Q: The target is a DUF2153 domain-containing protein from Thermoproteaceae.

Target sequence: MSHEVPTSDVVLEYLESMMERLDQWVKEQERQVKELESHGEAMKAADRLALLYSAQAMLNYIARVLKDFESWLSNPVVTSVMPEDMLRRLEAMLREVAIKFIQVDIAHTSEYRDLLSKFAKEGKVPSILMLYVQQRPQPPTRRRGGEEGGTPRFF

Starting minibinder: MSIKELLRELAEALERNDRERILEILRELRRKLKNVSVKELPSGSIVASIILDEDETDIDDDEFKEIREAIVKGLESSDVIIYIKKLRRFR

Backbone model:
């Protein structure tokens, strides 16, 4: 048997590695939310907003990665050479990550919205934080070449 | 149909695993919204992403939470891959 299609094995290994990284990022989001819950709502408002801002940026990053996977798996050349069981496994993995993304986003967005709105109405720290959020293009979701903070581009 | 009504119907179609209705709704959403992707994979599976800009709809946050919860439940009953998010703007 020729090994000229190492692409299938390499693709699967890469996707499993990316799925593991996505799972770790989602778990980190969940840990950050639990940290907020354990310290109560009134602890250091600026710290709480900063954590929720980071969580929102991470969710945007995860959504972009899912879109990149969707785009790649929509390529007929890629999907036509994959074994059918491998394609089904990849689709199942993407489906599970997509479900988890929505569930984590529901948990974060509700609290982020409520807290930000409350601070804006009360004239506290949030005016500066709101401008900061609008101005920055979600730095945790930017591709980074240094520390592993971003998603590698596909070939 | 409004964006809100389409999203609610999408959740119902997902729960029934009604593929034709799901595609019909996703394509209508793609027509009405700027950031919707709908793909049918060669395997026959459906993959979609729905990114709502806050100024594209009048869905309030409680309604959106309700819709997303219904979509997650429907996704557990189907073999469709969908993710959905609303982007907030603060100006």
């Amino acid at each position: 048997m020729s090994h000229e299609v190492p692409t299938s094995d390499v693709v699967l290994e890469y996707l499993e590695s990316m799925m593991e990284r996505l799972d770790q990022w989602v778990k980190e989001q969940e840990r950050q939310v639990k940290e907020l819950e354990s310290h109560g709502e009134a602890m250091k408002a600026a710290d709480r907003l900063a954590l929720l801002y980071s969580a929102q940026a991470m969710l945007n990053y995860i959504a972009r990665v899912l879109k990149d996977f969707e785009s790649w798996l929509s390529n007929p050349v890629v999907t036509s050479v994959m074994p059918e069981d491998m394609l089904r496994r990849l689709e199942a993995m993407l489906r599970e990550v997509a479900i988890k993304f929505i569930q984590v986003d529901i948990a974060h967005t509700s609290e982020y919205r409520d807290l930000l709105s409350k601070f804006a109405k009360e004239g506290k720290v949030p005016s500066i934080l709101m401008l900061y959020v609008q101005q920055r293009p979600q730095p945790p979701t930017r591709r980074r070449g240094g520390e592993e903070g971003g998603t590698p581009r596909f070939f | 149909m409004s964006i809100k009504e389409l999203l609610r119907e999408l959740a119902e179609a997902l729960e029934r695993n009604d593929r034709e209705r799901i595609l019909e709704i996703l394509r209508e959403l793609r027509r009405k919204l700027k950031n919707v992707s709908v793909k049918e994979l060669p395997s026959g599976s459906i993959v979609a992403s729905i990114i709502l800009d806050e100024d594209e709809t009048d869905i309030d946050d409680d309604e959106f939470k309700e819709i997303r919860e219904a979509i997650v439940k429907g996704l557990e009953s189907s073999d469709v891959i969908i993710y959905i998010k609303k982007l907030r703007r603060f100006r």

A: All structures and binding effects here are predicted by computation, not measured in a laboratory.

Q: Would swapping the starting design for its P42→L variant improve predicted binding?

A: No, it is a large setback. The binder's loop proline rests against target T79, and with leucine no reliable complex emerges. Proline's rigid ring may hold the loop in shape. The starting design remains the reference, the best so far.

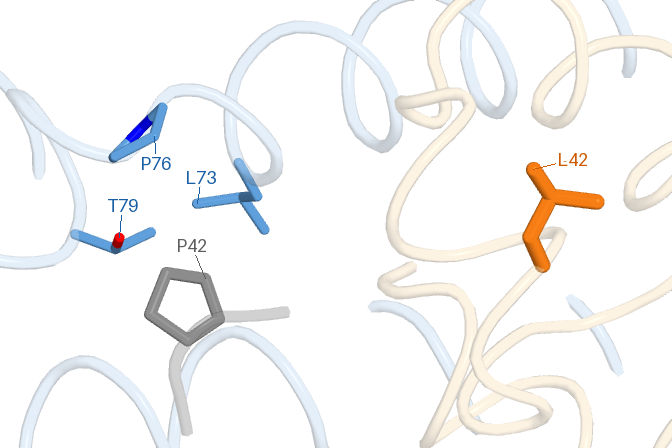
P42→L overlaid on the earlier pose near target L73, P76 and T79, with the old side chain gray, the new orange and target residues blue. Only one of the repeated predictions is pictured each time, with dashes for its possible hydrogen bonds; a bond that most other predictions lack is treated as absent in the text.

Q: What is the expected affinity change for L41→F/L87→I in the binder?

A: A large decrease. L41, on the binder's first strand, lies against target L73, S74 and E91, while its loop residue L87 has no lasting contact. The variant finds no dependable pose. Phenylalanine may be too bulky, though the mutations are not separated.

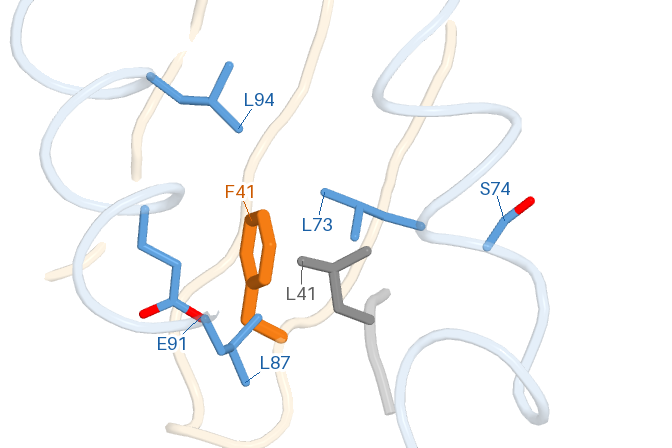
L41→F near target L73, S74, L87, E91 and L94.

Q: Does L41→N/S77→Q favour binding or disfavour it?

A: It is predicted to disfavour it strongly, leaving the pose uncertain. Binder S77, on the third helix, only grazes target R95, so the likelier cause is polar asparagine replacing leucine beside the target's hydrophobic L73.

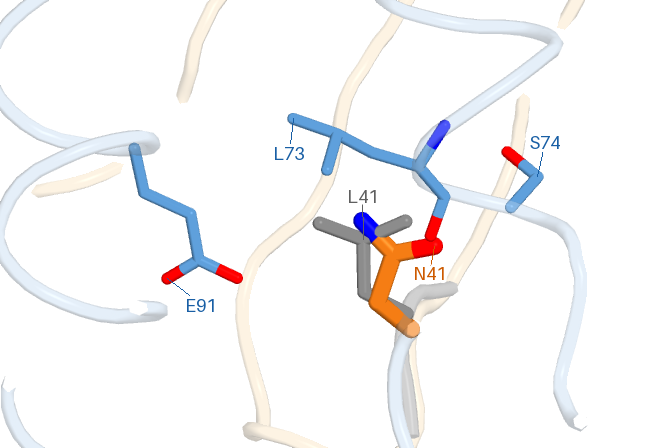
L41→N overlaid on the earlier pose near target L73, S74 and E91.

Q: Does Y83→R/K85→Y leave affinity intact?

A: No, predicted affinity drops. On the binder's third strand, Y83 meets target A63, L66, K67 and F101, and K85 also leans on F101. The variant has no convincing placement. Arginine's charge may suit this largely nonpolar patch poorly.

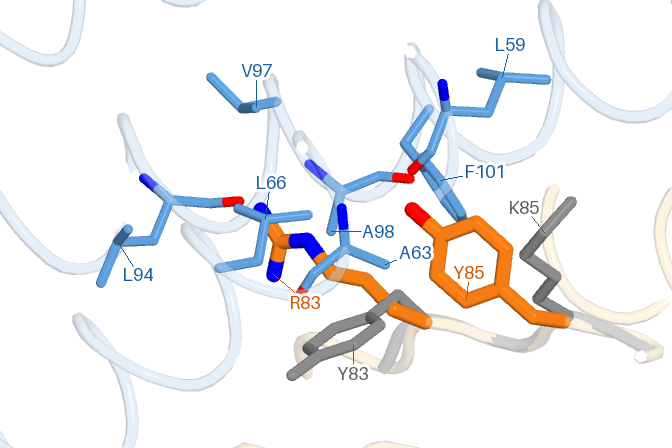
Y83→R/K85→Y overlaid on the earlier pose near target A63, L66 and F101.

Q: Would S37→F/S43→T bind better than the reference?

A: Yes, an improvement is predicted, and it becomes the reference. On the first strand, F37 trades serine's hydrogen bond to target E70 for packing against it, while binder S49 gains a hydrogen bond to E70. In the loop, T43 keeps serine's contact with target L87 and hydrogen bond to E91, and adds packing against target R88 and E91. Either mutation could help by burying more surface.

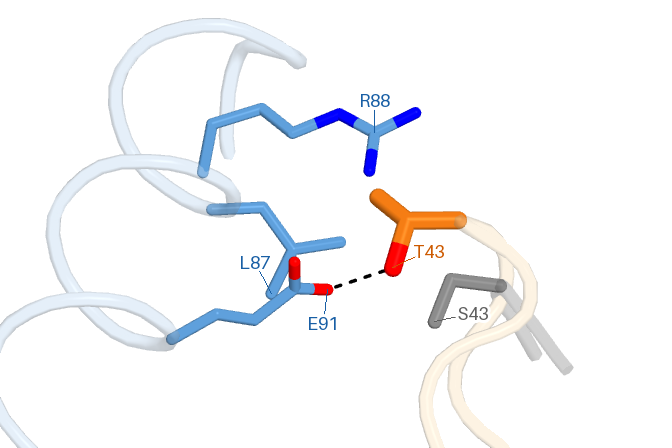
S43→T near target L87, R88 and E91.

Q: What affinity change is expected from V80→I/F90→N?

A: A decrease. Binder V80, on the third strand, makes a backbone hydrogen bond to target R95, which isoleucine hardly reaches. Loop position 90 has no steady contact before or after. Binder D61 also loses its salt bridge to target R113, so a subtle change in seating may be responsible.

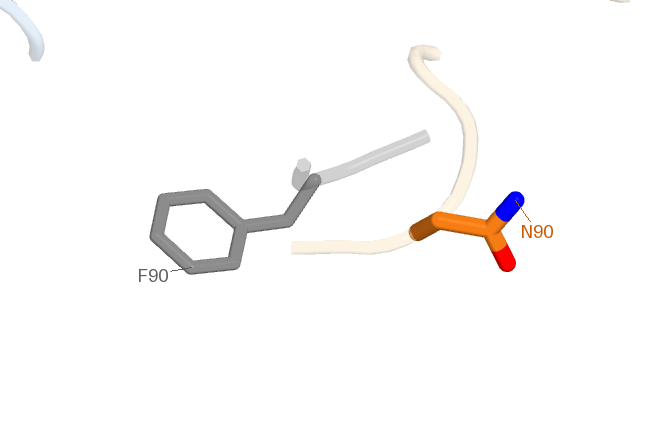
F90→N with the old binder overlaid on the new pose and no target residue close enough to draw.

Q: Does S45→T/I84→R favour binding?

A: It strongly disfavours it in the prediction, and no clear pose remains. The binder's second-strand S45 hydrogen-bonds to target E91, and its third-strand I84 sits against target I102. Threonine's extra methyl could crowd the first site, or arginine could spoil the hydrophobic pairing at the second.

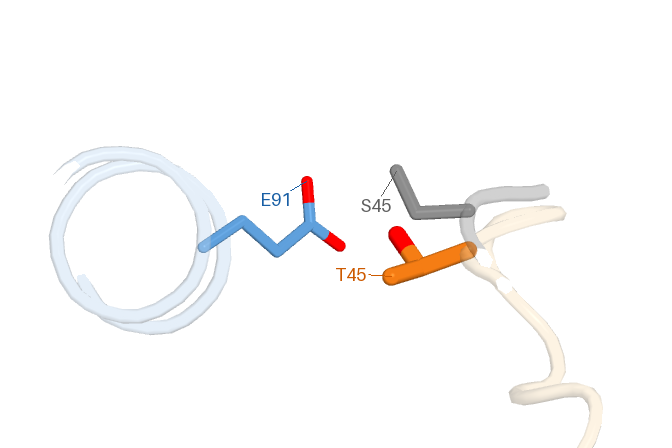
S45→T overlaid on the earlier pose beside target E91.

Q: Is affinity intact after Y83→F?

A: Predicted affinity actually increases, and the mutation is kept. The binder's tyrosine touches target A63, L66 and F101, whereas phenylalanine leaves A63 and reaches V97 and A98 as well. Removing the hydroxyl apparently lets the ring settle into this hydrophobic pocket without burying a polar group.

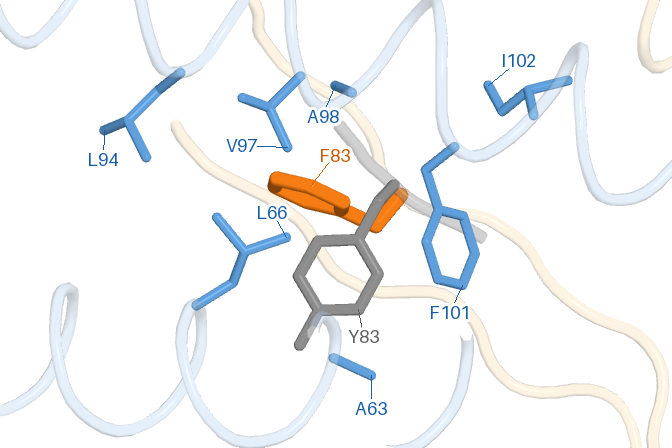
Y83→F among target A63, L66, V97, A98 and F101.

Q: Would F37→V improve on the reference?

A: No, a large setback is predicted. The binder's ring lies against target E70, but valine only brushes K67 and E70. The pose moves, and binder S45 stops packing against target E91. Valine seems too short to replace the ring's broad contact.

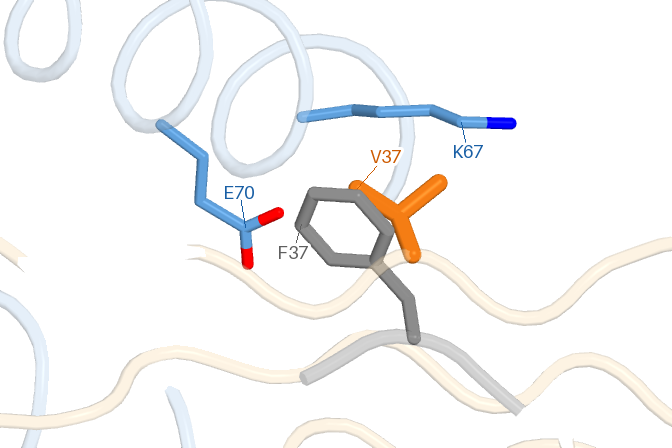
F37→V near target K67 and E70.

Q: What is the expected affinity change for R68→I/E69→A?

A: A large decrease. On the binder's third helix, I68 keeps arginine's contacts with target I102 and I106 but loses its salt bridge to D105. A69 gives up a faint touch on target I106. Branched isoleucine may fit this helix poorly, but the contacts do not establish why the drop is so large.

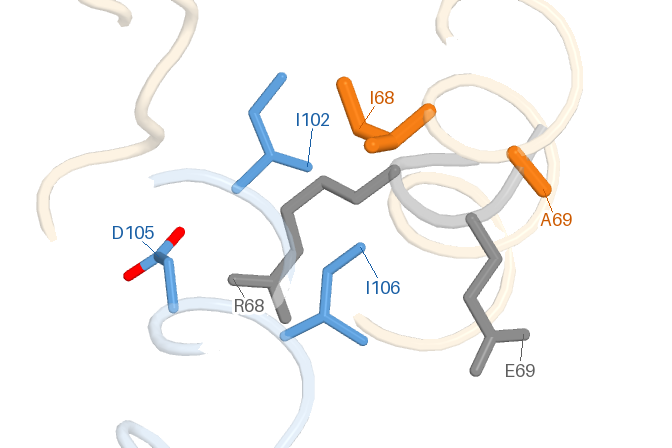
R68→I/E69→A near target I102, D105 and I106.

Q: Does L41→Y favour or disfavour binding?

A: Predicted binding suffers heavily. The binder's leucine fits against target L73 and E91, and tyrosine yields no trustworthy pose. This mutation comes alone, supporting the idea that an aromatic ring is unwelcome here.

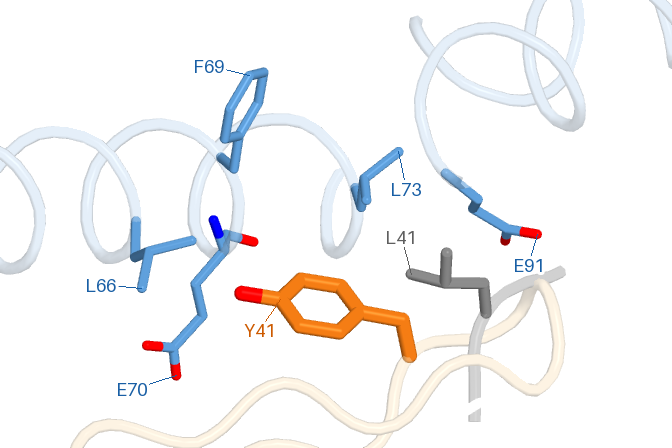
L41→Y near target L66, F69, E70, L73 and E91.

Q: Does D61→W/I81→N preserve affinity?

A: No, it is predicted to drop. On the third helix, W61 exchanges a salt bridge to target R113 for packing on T109, although binder D62 takes over the bridge. On the third strand, N81 keeps isoleucine's contacts with target L94 and R95 and hydrogen-bonds to the R95 backbone, but loses E91. That bond may not repay the loss of a hydrophobic side chain.

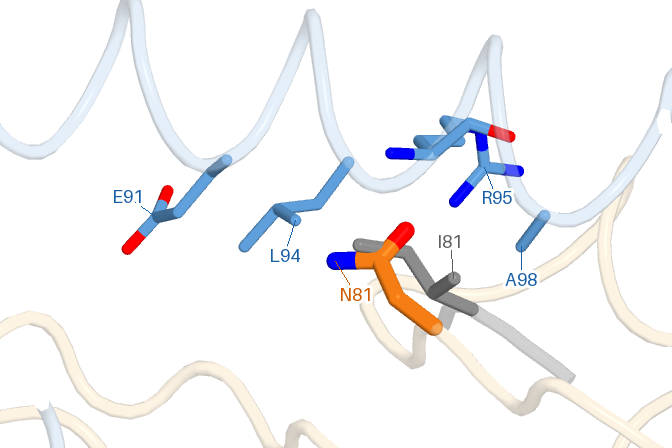
I81→N near target E91, L94, R95 and A98.

Q: Would N35→D be an improvement?

A: Yes, by prediction, and it joins the reference. The binder's loop asparagine has no lasting partner, whereas aspartate forms a salt bridge with target K67. Adding a complementary charge at the same size plausibly explains the gain, even though binder F83 loses contact with target F101.

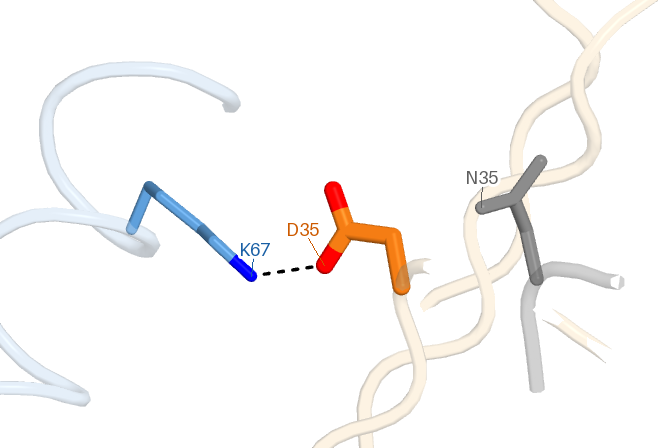
N35→D beside target K67.

Q: What change in affinity is expected for F37→E/I81→N?

A: A large decrease. Binder F37 covers target E70 and L73, while glutamate puts a negative charge beside E70. N81 replaces packing on target E91, L94 and R95 with a hydrogen bond to E91. The pose shifts and the bridge to target K67 disappears. Repulsion and lost packing may both contribute.

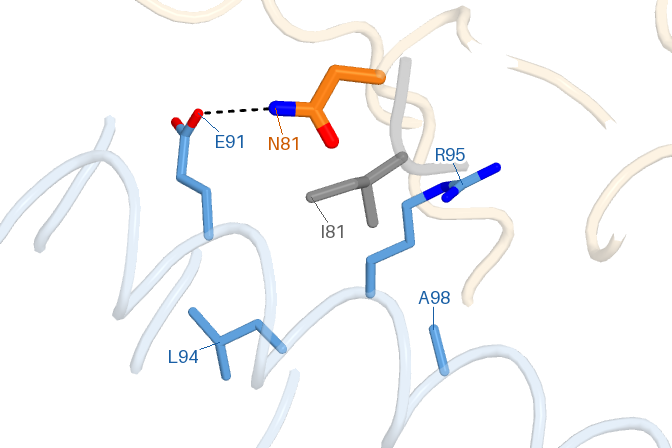
I81→N near target E91, L94, R95 and A98.

Q: Does D35→E/L41→E favour binding?

A: It is predicted to disfavour it sharply, with no reliable pose. Binder position 35 keeps the charge that pairs with target K67, though on a longer side chain. The stronger suspect is position 41, where an acid replaces the leucine lying against the target's acidic E91.

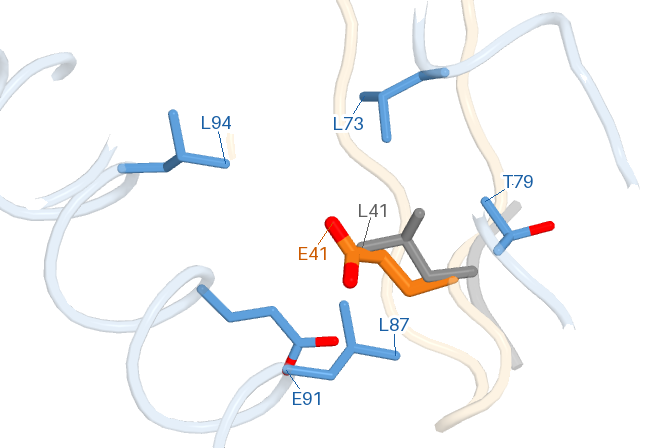
L41→E overlaid on the earlier pose near target L73, L87, E91 and L94.

Q: Does T57→S/R68→A leave affinity intact?

A: Predicted affinity actually rises, so both mutations are kept. Binder loop position 57 has no steady contact either way. A68 retains target I106 but gives up I102 and the D105 salt bridge. Meanwhile binder F64 and E69 gain packing on I106, and D61 hydrogen-bonds to target S110. A small side chain may let the helix settle closer, though S57 could contribute. Losing that bridge is therefore unlikely to explain the R68→I/E69→A result alone.

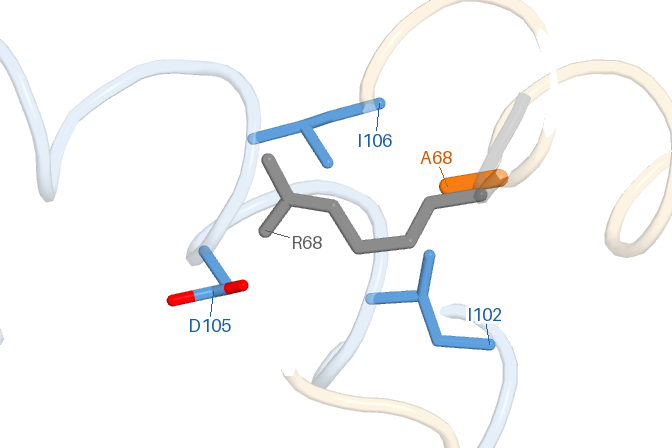
R68→A near target I102, D105 and I106.

Q: Which design is best overall?

A: This one, carrying N35→D/S37→F/S43→T/T57→S/R68→A/Y83→F. It is predicted to bind far better than the start, with a confidently modelled interface.

Final sequence: MSIKELLRELAEALERNDRERILEILRELRRKLKDVFVKELPTGSIVASIILDEDESDIDDDEFKEIAEAIVKGLESSDVIIFIKKLRRFR

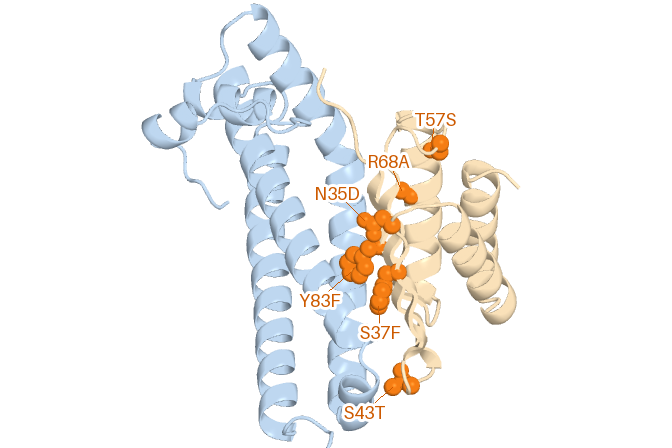
The whole final complex, with the target pale blue, the binder pale orange and side chains that differ from the start as orange spheres.

Q: What does this target want from a binder?

A: The predictions favour hydrophobic side chains of the right shape against its helices. Binder F83 fills the pocket of target L66, V97, A98 and F101, and F37 covers target E70 and L73. Binder L41 and I81 lie by target E91, P42 by T79, and I84 by I102. The binder's third helix, with a small residue at 68, rests on target I99, I102 and I106.

Around that packing, they favour matched polar partners: binder D35 for target K67, hydroxyls at 43 and 45 for E91, S49 for E70, and D61 for S110 and R113.

Single mutations argue against leucine at binder position 42, valine at 37 and tyrosine at 41. Paired mutations suggest, less firmly, avoiding acids next to target E70 or E91, and polar or charged replacements at binder positions 41, 81, 83 and 84.